The target is a bacterial peptide deformylase, the enzyme that removes the formyl group from the start of newly made proteins. The binder is a nanobody of 115 residues. Residues in both chains are numbered sequentially along the sequences shown, so the nanobody numbers don't follow an antibody scheme.

Target sequence: MFDLITYPNDILKQKTKDVKKVDKDIRKIVNEMKKIMKRNNGVGLAANQIGLDISIFIAESGNKILTFINPKILKFEGEKVLLEEGCLSLPNIWGKIKRYPKVEVEYLDLFGKKKKIKAQGFLAQIIQHEIDHLNGILFAEKAEKLYKIEEIDKQEALNK

Starting nanobody: EVQLVESGGGLVQTGDSLRLSCAASGSTDGIFIMAWFRQAPGKQRELVARVKVWGRPEYADFAKVRFTISRDTAKQTVYLQMSSLRPEDTAVYYCAVGRNSFDYWGQGTQVTVSS

The two are predicted to dock like this:
Amino acid sequence: MFDLITYPNDILKQKTKDVKKVDKDIRKIVNEMKKIMKRNNGVGLAANQIGLDISIFIAESGNKILTFINPKILKFEGEKVLLEEGCLSLPNIWGKIKRYPKVEVEYLDLFGKKKKIKAQGFLAQIIQHEIDHLNGILFAEKAEKLYKIEEIDKQEALNK
Amino acid sequence: EVQLVESGGGLVQTGDSLRLSCAASGSTDGIFIMAWFRQAPGKQRELVARVKVWGRPEYADFAKVRFTISRDTAKQTVYLQMSSLRPEDTAVYYCAVGRNSFDYWGQGTQVTVSS
Repeated sequence: MFDLITYPNDILKQKTKDVKKVDKDIRKIVNEMKKIMKRNNGVGLAANQIGLDISIFIAESGNKILTFINPKILKFEGEKVLLEEGCLSLPNIWGKIKRYPKVEVEYLDLFGKKKKIKAQGFLAQIIQHEIDHLNGILFAEKAEKLYKIEEIDKQEALNK
Repeated sequence: EVQLVESGGGLVQTGDSLRLSCAASGSTDGIFIMAWFRQAPGKQRELVARVKVWGRPEYADFAKVRFTISRDTAKQTVYLQMSSLRPEDTAVYYCAVGRNSFDYWGQGTQVTVSS
């Protein structure tokens, strides 16, 4: 049973290792990542955020969750724009960071098949954020401005 | 200082859809959370939906299926798409935004759903 890891923790600063074989164990891990991301109301999650030193992230896109195994950005497109990000592993901060508006990414799917997509908008932002996680880079290290959050969720109760 | 202007309310029939808009202006830097609340006559104000800068939208149970909150960061605007409206959805709908809490509130827009 895995759970979300928050800063400080050294695994968040480590470059992950490529998945050698996409098998049933990898698919089981991805299912656990989806549960953890949903439970924490996240839009993306990298495997090292749950203590696994492997090159996998998941990202919301519309009403589905996409899985990216051994992802590699092939192309960045457009001029960087200043965007707003937070991080499940840095729950008390958010900030402004420059990201490319479009990226082309190559990855393996849950059956080990090579895929390529062109992403733009929020998905392109999530992809860049999560690949940084897989390289041991937290968004706060790249942000131009950071803001502190004082546990606002405890003040705004919602049904789960 | 932030000013919020809601629009899109009105009188509609059961089953109709409405899209509420909330435009934020002024010193909007640092706004982290945005939400819609509603208040029917004689009832307490209740959360409808909220969204953070970096997170999934969260909905009250009554809104989960029928309502969608979304945000246009470039225009500093938050939307509430309401579908399959029912008479019990009749209320004044308020937009609220803030940094650590809901510091700024709109004046509200009336939504009335007739049978």

The site on the target is a mixed surface. A mostly greasy pocket is formed by V43, G86, F122, Q125, I126 and H129, with the acids E60, E84 and E85 close by. To one side are W94 and Y147 with two lysines, K96 and K145. A loop running from I149 to D153 carries more acid, and beyond it lie E156, L158 and N159.

In the starting design, CDR1 faces the W94 and lysine side, CDR2 covers the pocket and its acidic rim, and CDR3 lies near the 149–153 loop. Everything below, poses and rankings alike, is output from a structure prediction model, and no experiment has checked it. "The reference" means the best design so far.

### Mutant 1: E58Q

Applied to this binder, E58Q is predicted to be neutral for binding the target. E58 is in CDR2 and packs against the target's L158. Q58 leaves L158 and makes only slight contact with N41 and K160. Nearby, R50 now packs on the target's E156, and K52 forms a salt bridge with it. These new contacts may offset the lost one, so the negative charge at 58 doesn't seem essential. The reference keeps E58.

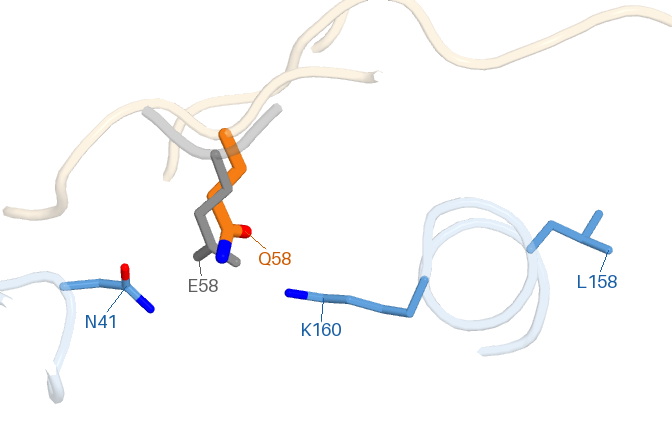
Close-up of E58Q with target residues N41, L158 and K160; the old side chain is gray, the new one orange and the target's residues blue. Each close-up shows one of several predicted models, with close polar atoms joined by dashes; the text counts only contacts that most of the models share.

### Mutant 2: G30L

G30L makes binding weaker, according to the prediction. G30 is in CDR1, where it makes only light contact with the target's W94 and Y147. For L30 the model doesn't settle on a reliable pose, so there are no new contacts to read. A plausible reason is that a bulky greasy side chain doesn't suit a spot where a bare glycine sat. G30 stays.

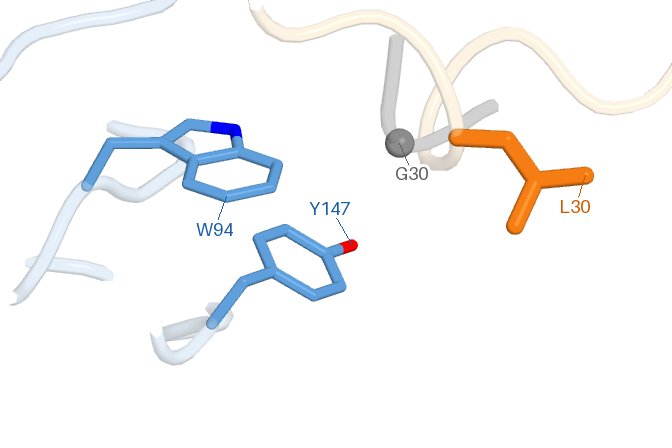
Close-up of G30L with target residues W94 and Y147.

### Mutant 3: D29N

With D29N, the binder is expected to bind much less tightly. In the reference, D29 of CDR1 forms salt bridges with two target lysines, K96 and K145, and also hydrogen-bonds to Y147 and packs against it. Asparagine is nearly the same size but has no charge, so it can't form those salt bridges. That is the likely reason for the large drop, although the mutant has no trustworthy pose to confirm it. D29 stays.

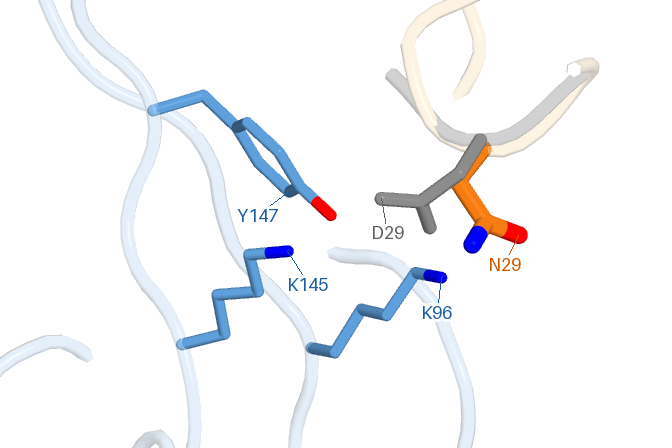
Close-up of D29N, laid onto the earlier design's pose, with target residues K96, K145 and Y147.

### Mutant 4: F32Y

With F32Y in place, the target is engaged better than by the reference, again as a prediction. F32 sits in CDR1 and packs on the target's W94 and I149. Y32 keeps both contacts, since it is still a flat aromatic ring, and adds a polar hydroxyl. Elsewhere, the framework residue T73 now packs on the target's E84. The listed contacts don't show what the hydroxyl itself contributes, so the source of the gain remains open. Y32 is carried forward into the new reference.

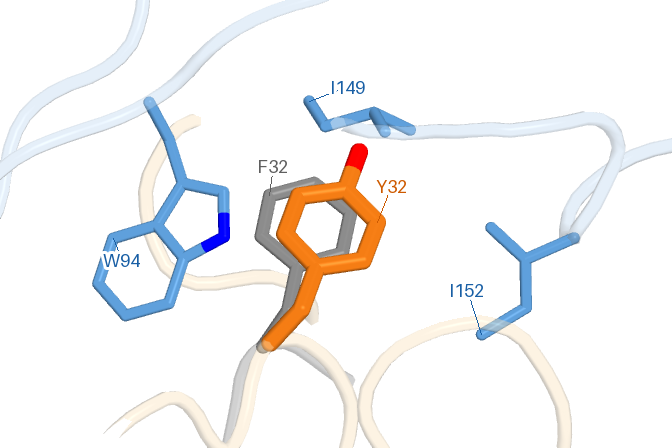
Close-up of F32Y with target residues W94, I149 and I152.

### Mutant 5: G30M

Judged against the reference, G30M is predicted to confer diminished binding to the target. M30 gets a firmer hold on the target's Y147 than G30 had. But its neighbor D29 loses both salt bridges, to K96 and K145, and its hydrogen bond to Y147. The trade looks poor: one greasy contact gained, and the charge pairing of CDR1 lost. G30 stays.

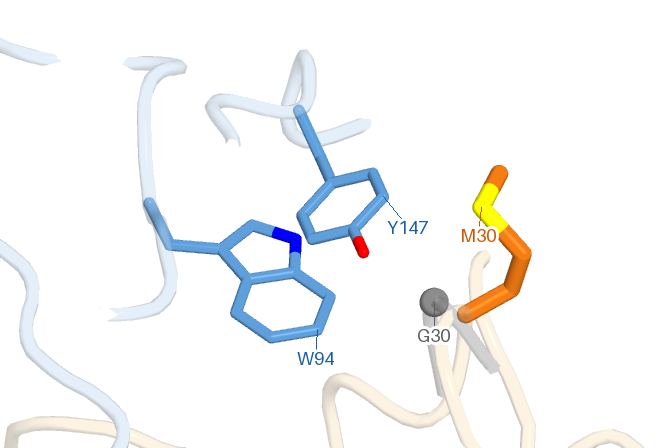
Close-up of G30M with target residues W94 and Y147.

### Mutant 6: S101A

Applied to this binder, S101A is predicted to be neutral for binding the target. S101 is in CDR3 and only grazes the target's I152. A101 grazes I152 too, and reaches Q155 as well. Serine and alanine are close in size, and the serine has no hydrogen bond to the target here, so losing its hydroxyl should cost little. The reference keeps S101.

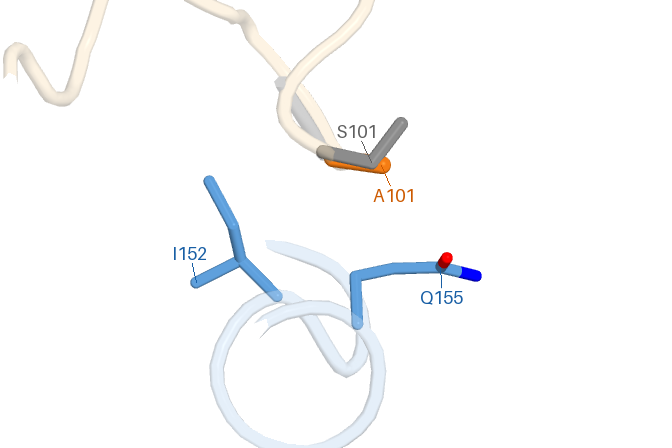
Close-up of S101A with target residues I152 and Q155.

### Mutant 7: I31F and Y32F

Together, I31F and Y32F make binding weaker, by the model's estimate. The second mutation returns position 32 to the starting phenylalanine, which still packs on the target's W94 and I149. F31, like I31 before it, only brushes W94. The binder shifts in its pose, R56 loses a backbone-to-backbone hydrogen bond with N41, and E58 no longer packs on N41. Losing the tyrosine is enough to expect a drop, given mutant 4, but what I31F adds can't be separated out. Both residues stay as they were.

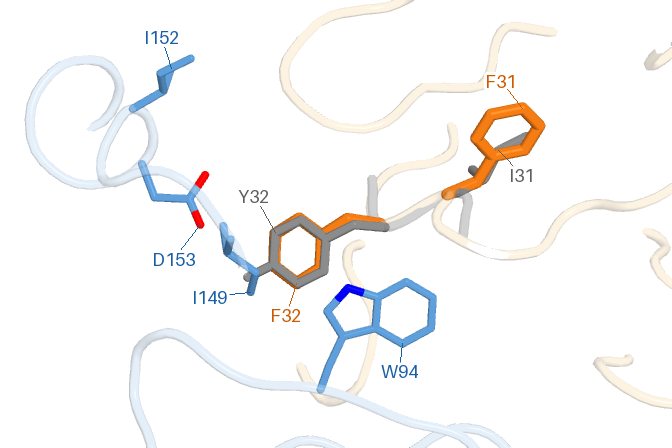
Close-up of Y32F and I31F with target residues W94, I149, I152 and D153.

### Mutant 8: W54S

With W54S, the binder is expected to bind much less tightly. W54, in CDR2, fills the pocket: it packs on the target's V43, E85, G86, F122, Q125, I126 and H129, and its side chain hydrogen-bonds to the backbone of G86. Serine is far too small to cover that surface, which probably explains the large loss. The model finds no dependable pose for the mutant. W54 stays.

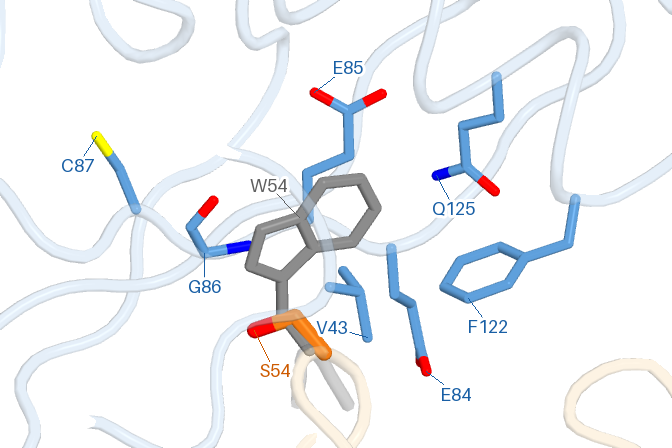
Close-up of W54S, laid onto the earlier design's pose, with target residues V43, E84, E85, G86, C87, F122 and Q125.

### Mutant 9: W54L

With W54L in place, the target is engaged far worse than by the reference, the model predicts. Leucine is greasy, as the pocket would seem to like, but it is smaller than tryptophan, has no aromatic ring and can't hydrogen-bond to the backbone of G86 through its side chain. Greasiness alone therefore appears not to be enough. The pose is again unreliable, so the new contacts can't be described. W54 stays.

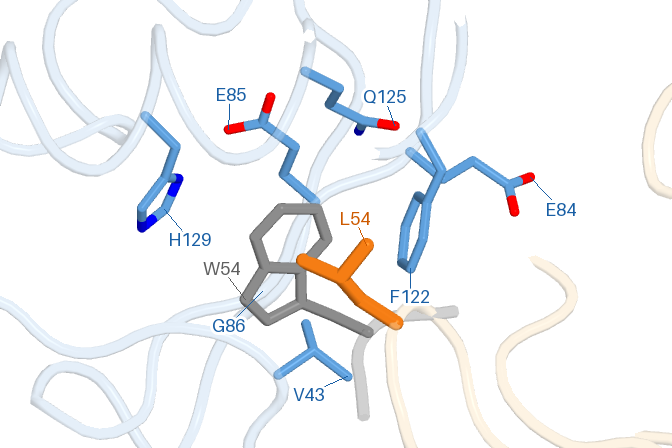
Close-up of W54L with target residues V43, E84, E85, G86, F122, Q125 and H129.

### Mutant 10: N100G

Judged against the reference, N100G is predicted to confer improved binding to the target. N100 is in CDR3 and packs on the target's E150. G100 has no side chain to pack, and only lightly touches the loop from I149 to I152. Its neighbor R99 now packs on E150 and forms a backbone-to-backbone hydrogen bond with it. The small residue may let CDR3 sit closer to the loop. One blemish is that D103 ends up near E150, which has the same charge. G100 is carried forward, alongside Y32.

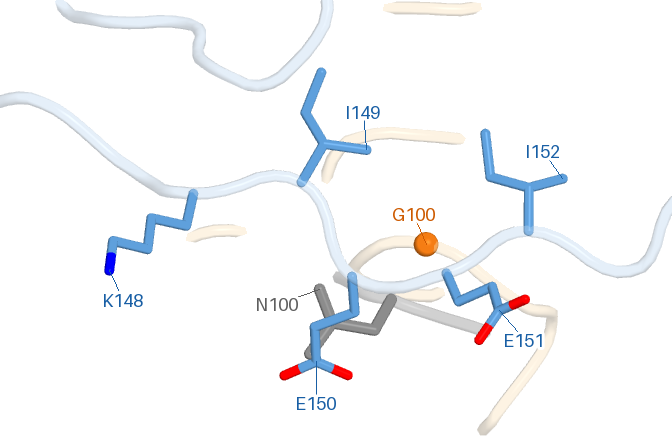
Close-up of N100G with target residues K148, I149, E150, E151 and I152.

### Mutant 11: G100V

Applied to this binder, G100V is predicted to be strongly detrimental to binding the target. V100 has no steady contact with the target, and R99 loses both its backbone hydrogen bond and its packing on E150. The pose shifts; V53 gains packing on E85, and R56 a hydrogen bond from its backbone to N41, but E58 comes off N41. Valine's bulk is the likely problem, since it takes up room that glycine leaves free. G100 stays.

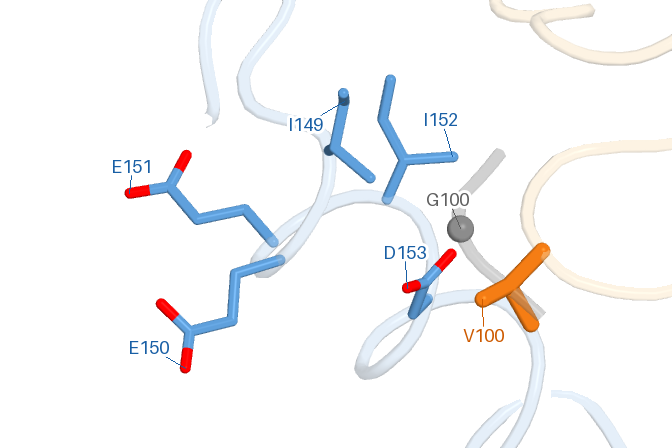
Close-up of G100V with target residues I149, E150, E151, I152 and D153.

### Mutant 12: W54Q

W54Q makes binding much weaker in the prediction. This mutant is informative because Q54 keeps the side-chain hydrogen bond to the backbone of the target's G86. What it loses is nearly all the packing: only G86 remains of the seven residues W54 covered. R56 also rearranges, trading its contacts with K38 and N41 for others around N41 and G42. The hydrogen bond, it seems, can't stand in for the broad aromatic surface. W54 stays.

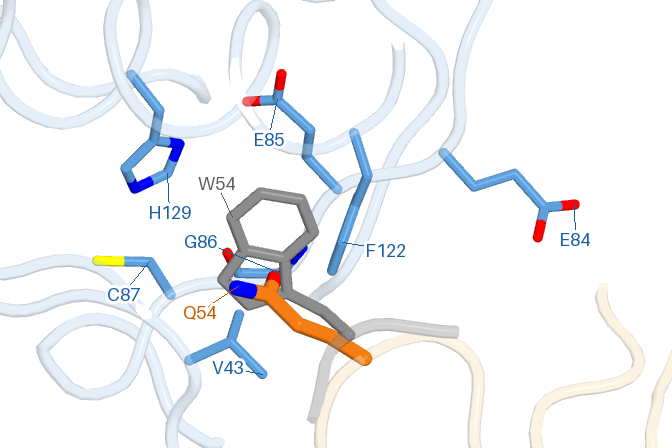
Close-up of W54Q with target residues V43, E84, E85, G86, C87, F122 and H129.

### Mutant 13: G30E

With G30E, the binder is expected to bind just as tightly. E30 packs on the target's Y147, while D29 gives up its own packing there and T73 comes off E84. Unlike with M30, the salt bridges from D29 to K96 and K145 survive. An acidic side chain also suits the charge of those lysines, which may be why it is tolerated where leucine and methionine are not. The reference keeps G30.

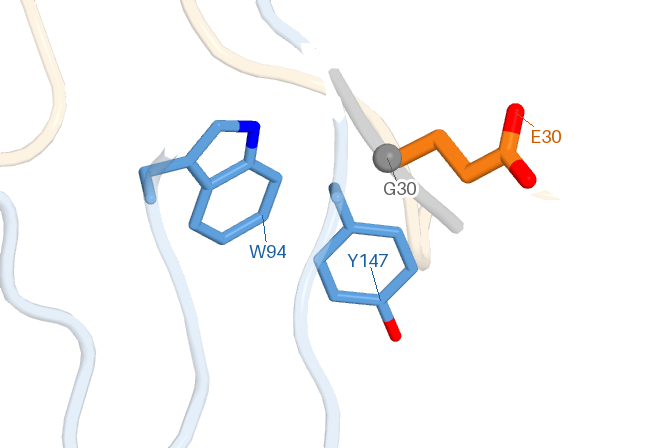
Close-up of G30E with target residues W94 and Y147.

### Mutant 14: G100S

With G100S in place, the target is engaged worse than by the reference, according to the model. S100 packs on the target's E150, and I33 gains packing on I152. But R99 loses its packing and backbone hydrogen bond to E150, as it did with valine. D103 does move out of E150's reach, which removes a like-charge contact, yet that doesn't rescue the mutant. Even a small side chain seems to be too much here. G100 stays.

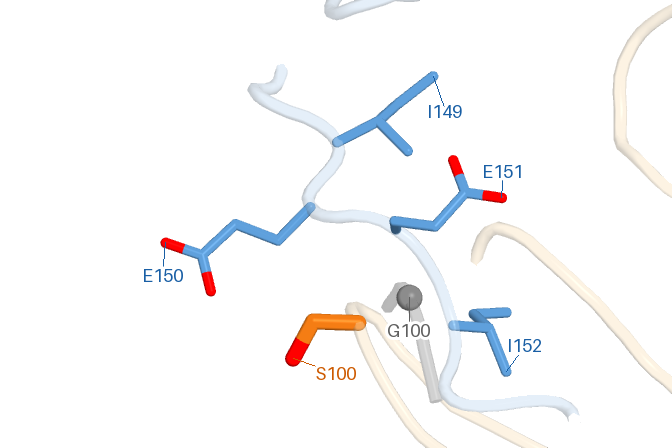
Close-up of G100S with target residues I149, E150, E151 and I152.

### Mutant 15: Y32D

Judged against the reference, Y32D is predicted to confer greatly diminished binding to the target. D32 still packs on W94 but loses I149. T73 comes off E84, and R99 loses its packing and backbone hydrogen bond to E150. Aspartate is small and charged, so it is a poor replacement for an aromatic ring against a tryptophan and an isoleucine. Y32 stays.

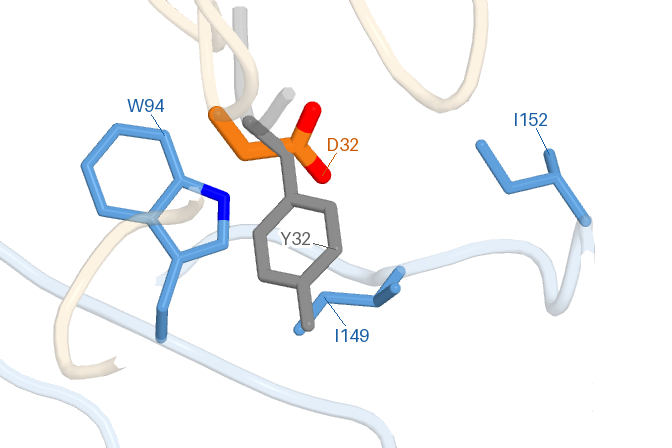
Close-up of Y32D with target residues W94, I149 and I152.

### Mutant 16: I31L and G55M

Applied together, I31L and G55M are predicted to be beneficial for binding the target. L31 in CDR1 only brushes W94, just as I31 did. In CDR2, G55 barely met the target's N41 and V43, whereas M55 packs on N41. V53, close by, also gains packing on E85. The new contacts cluster around position 55, but this mutant alone can't divide the credit. Both L31 and M55 are carried forward.

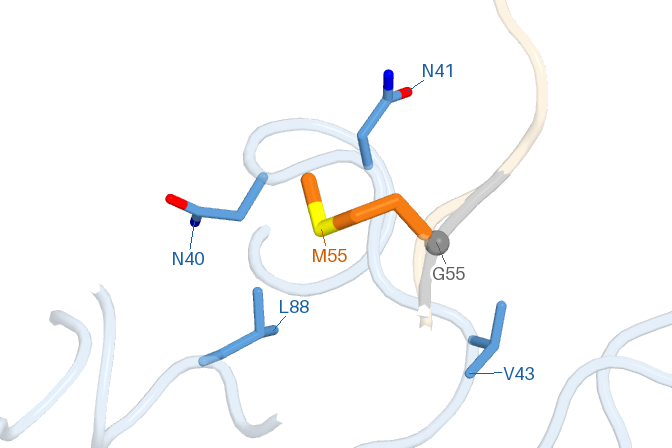
Close-up of G55M with target residues N40, N41, V43 and L88.

### Mutant 17: L31I

L31I makes binding no different, the model estimates. This returns position 31 to isoleucine while M55 stays in place, so it helps to untangle the previous pair. I31 touches W94 as lightly as L31 does, and the only listed loss is F102's packing on E156. Since leucine and isoleucine look interchangeable here, the earlier gain most likely came from G55M. The reference keeps L31.

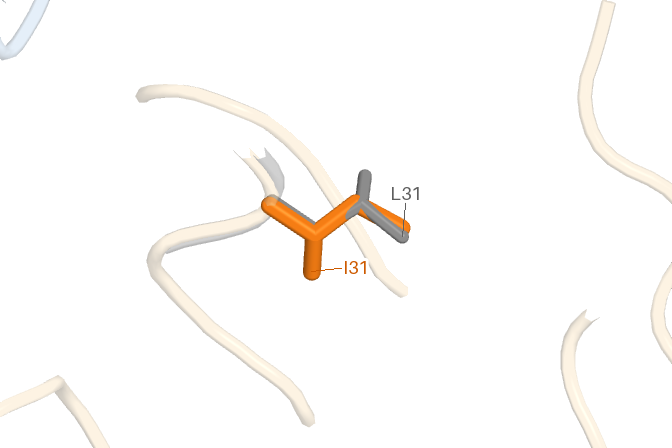
Close-up of L31I, where no target residue is close enough to be drawn.

### Mutant 18: W54M and G100S

With W54M and G100S together, the binder is expected to bind less tightly. M54 still packs on E85, G86, F122, I126 and H129, but loses V43, Q125 and the hydrogen bond to G86's backbone. S100 gains a hydrogen bond to the backbone of E150, while R99 loses its own backbone bond there. R56 and E58 also lose packing, on E60 and N41. G100S was unfavorable by itself in an earlier reference, so the share due to W54M is unclear. Neither mutation is kept.

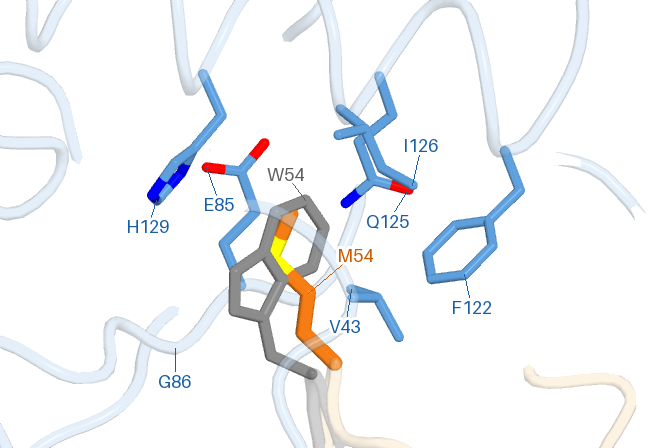
Close-up of W54M with target residues V43, E85, G86, F122, Q125, I126 and H129.

### The resulting design

The best design overall carries I31L, F32Y, G55M and N100G, and is predicted to bind far better than the starting nanobody.

Final sequence: EVQLVESGGGLVQTGDSLRLSCAASGSTDGLYIMAWFRQAPGKQRELVARVKVWMRPEYADFAKVRFTISRDTAKQTVYLQMSSLRPEDTAVYYCAVGRGSFDYWGQGTQVTVSS

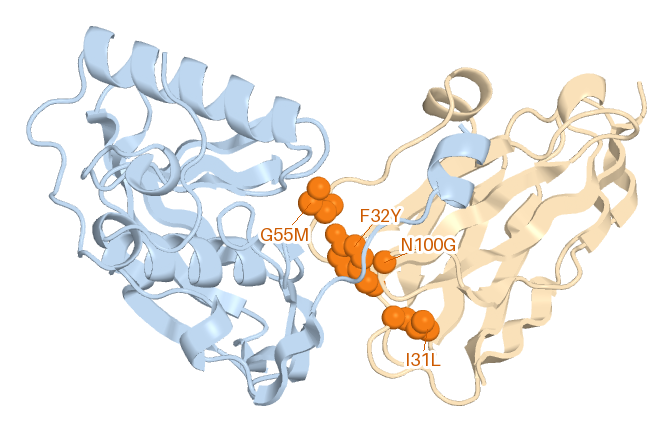
The whole final complex, with the target pale blue, the binder pale orange and the side chains that differ from the start shown as orange spheres.

### What this target wants from a binder

The predictions favor a large aromatic residue in the pocket above all. Binder W54 fills it, and serine, leucine and glutamine each cost a great deal. Methionine was tried only alongside G100S, so its own effect is unknown. Keeping the hydrogen bond to G86 without the packing isn't enough.

Next to the target's K96 and K145, the binder needs a negative charge. D29 supplies it, and even the near-identical asparagine fares far worse. At position 30, glycine or glutamate is acceptable, while leucine and methionine are unfavorable.

Against W94 and I149, position 32 favors tyrosine. Phenylalanine is predicted to be weaker and aspartate far weaker. Position 31 matters less, as leucine and isoleucine perform alike.

Beside the target's E150, position 100 should be glycine. Asparagine, serine and valine all fall behind, and in none of them does R99 make its backbone hydrogen bond to E150. More negative charge near this acidic loop is also best avoided.

Near N41, methionine at 55 probably helps by adding packing that glycine lacks. The final model also pairs R56 with E60, R71 with E84 and R50 with E156, which fits the target's acidic patches, though none of these arginines was varied. Positions 58 and 101 look forgiving, at least for E58Q and S101A.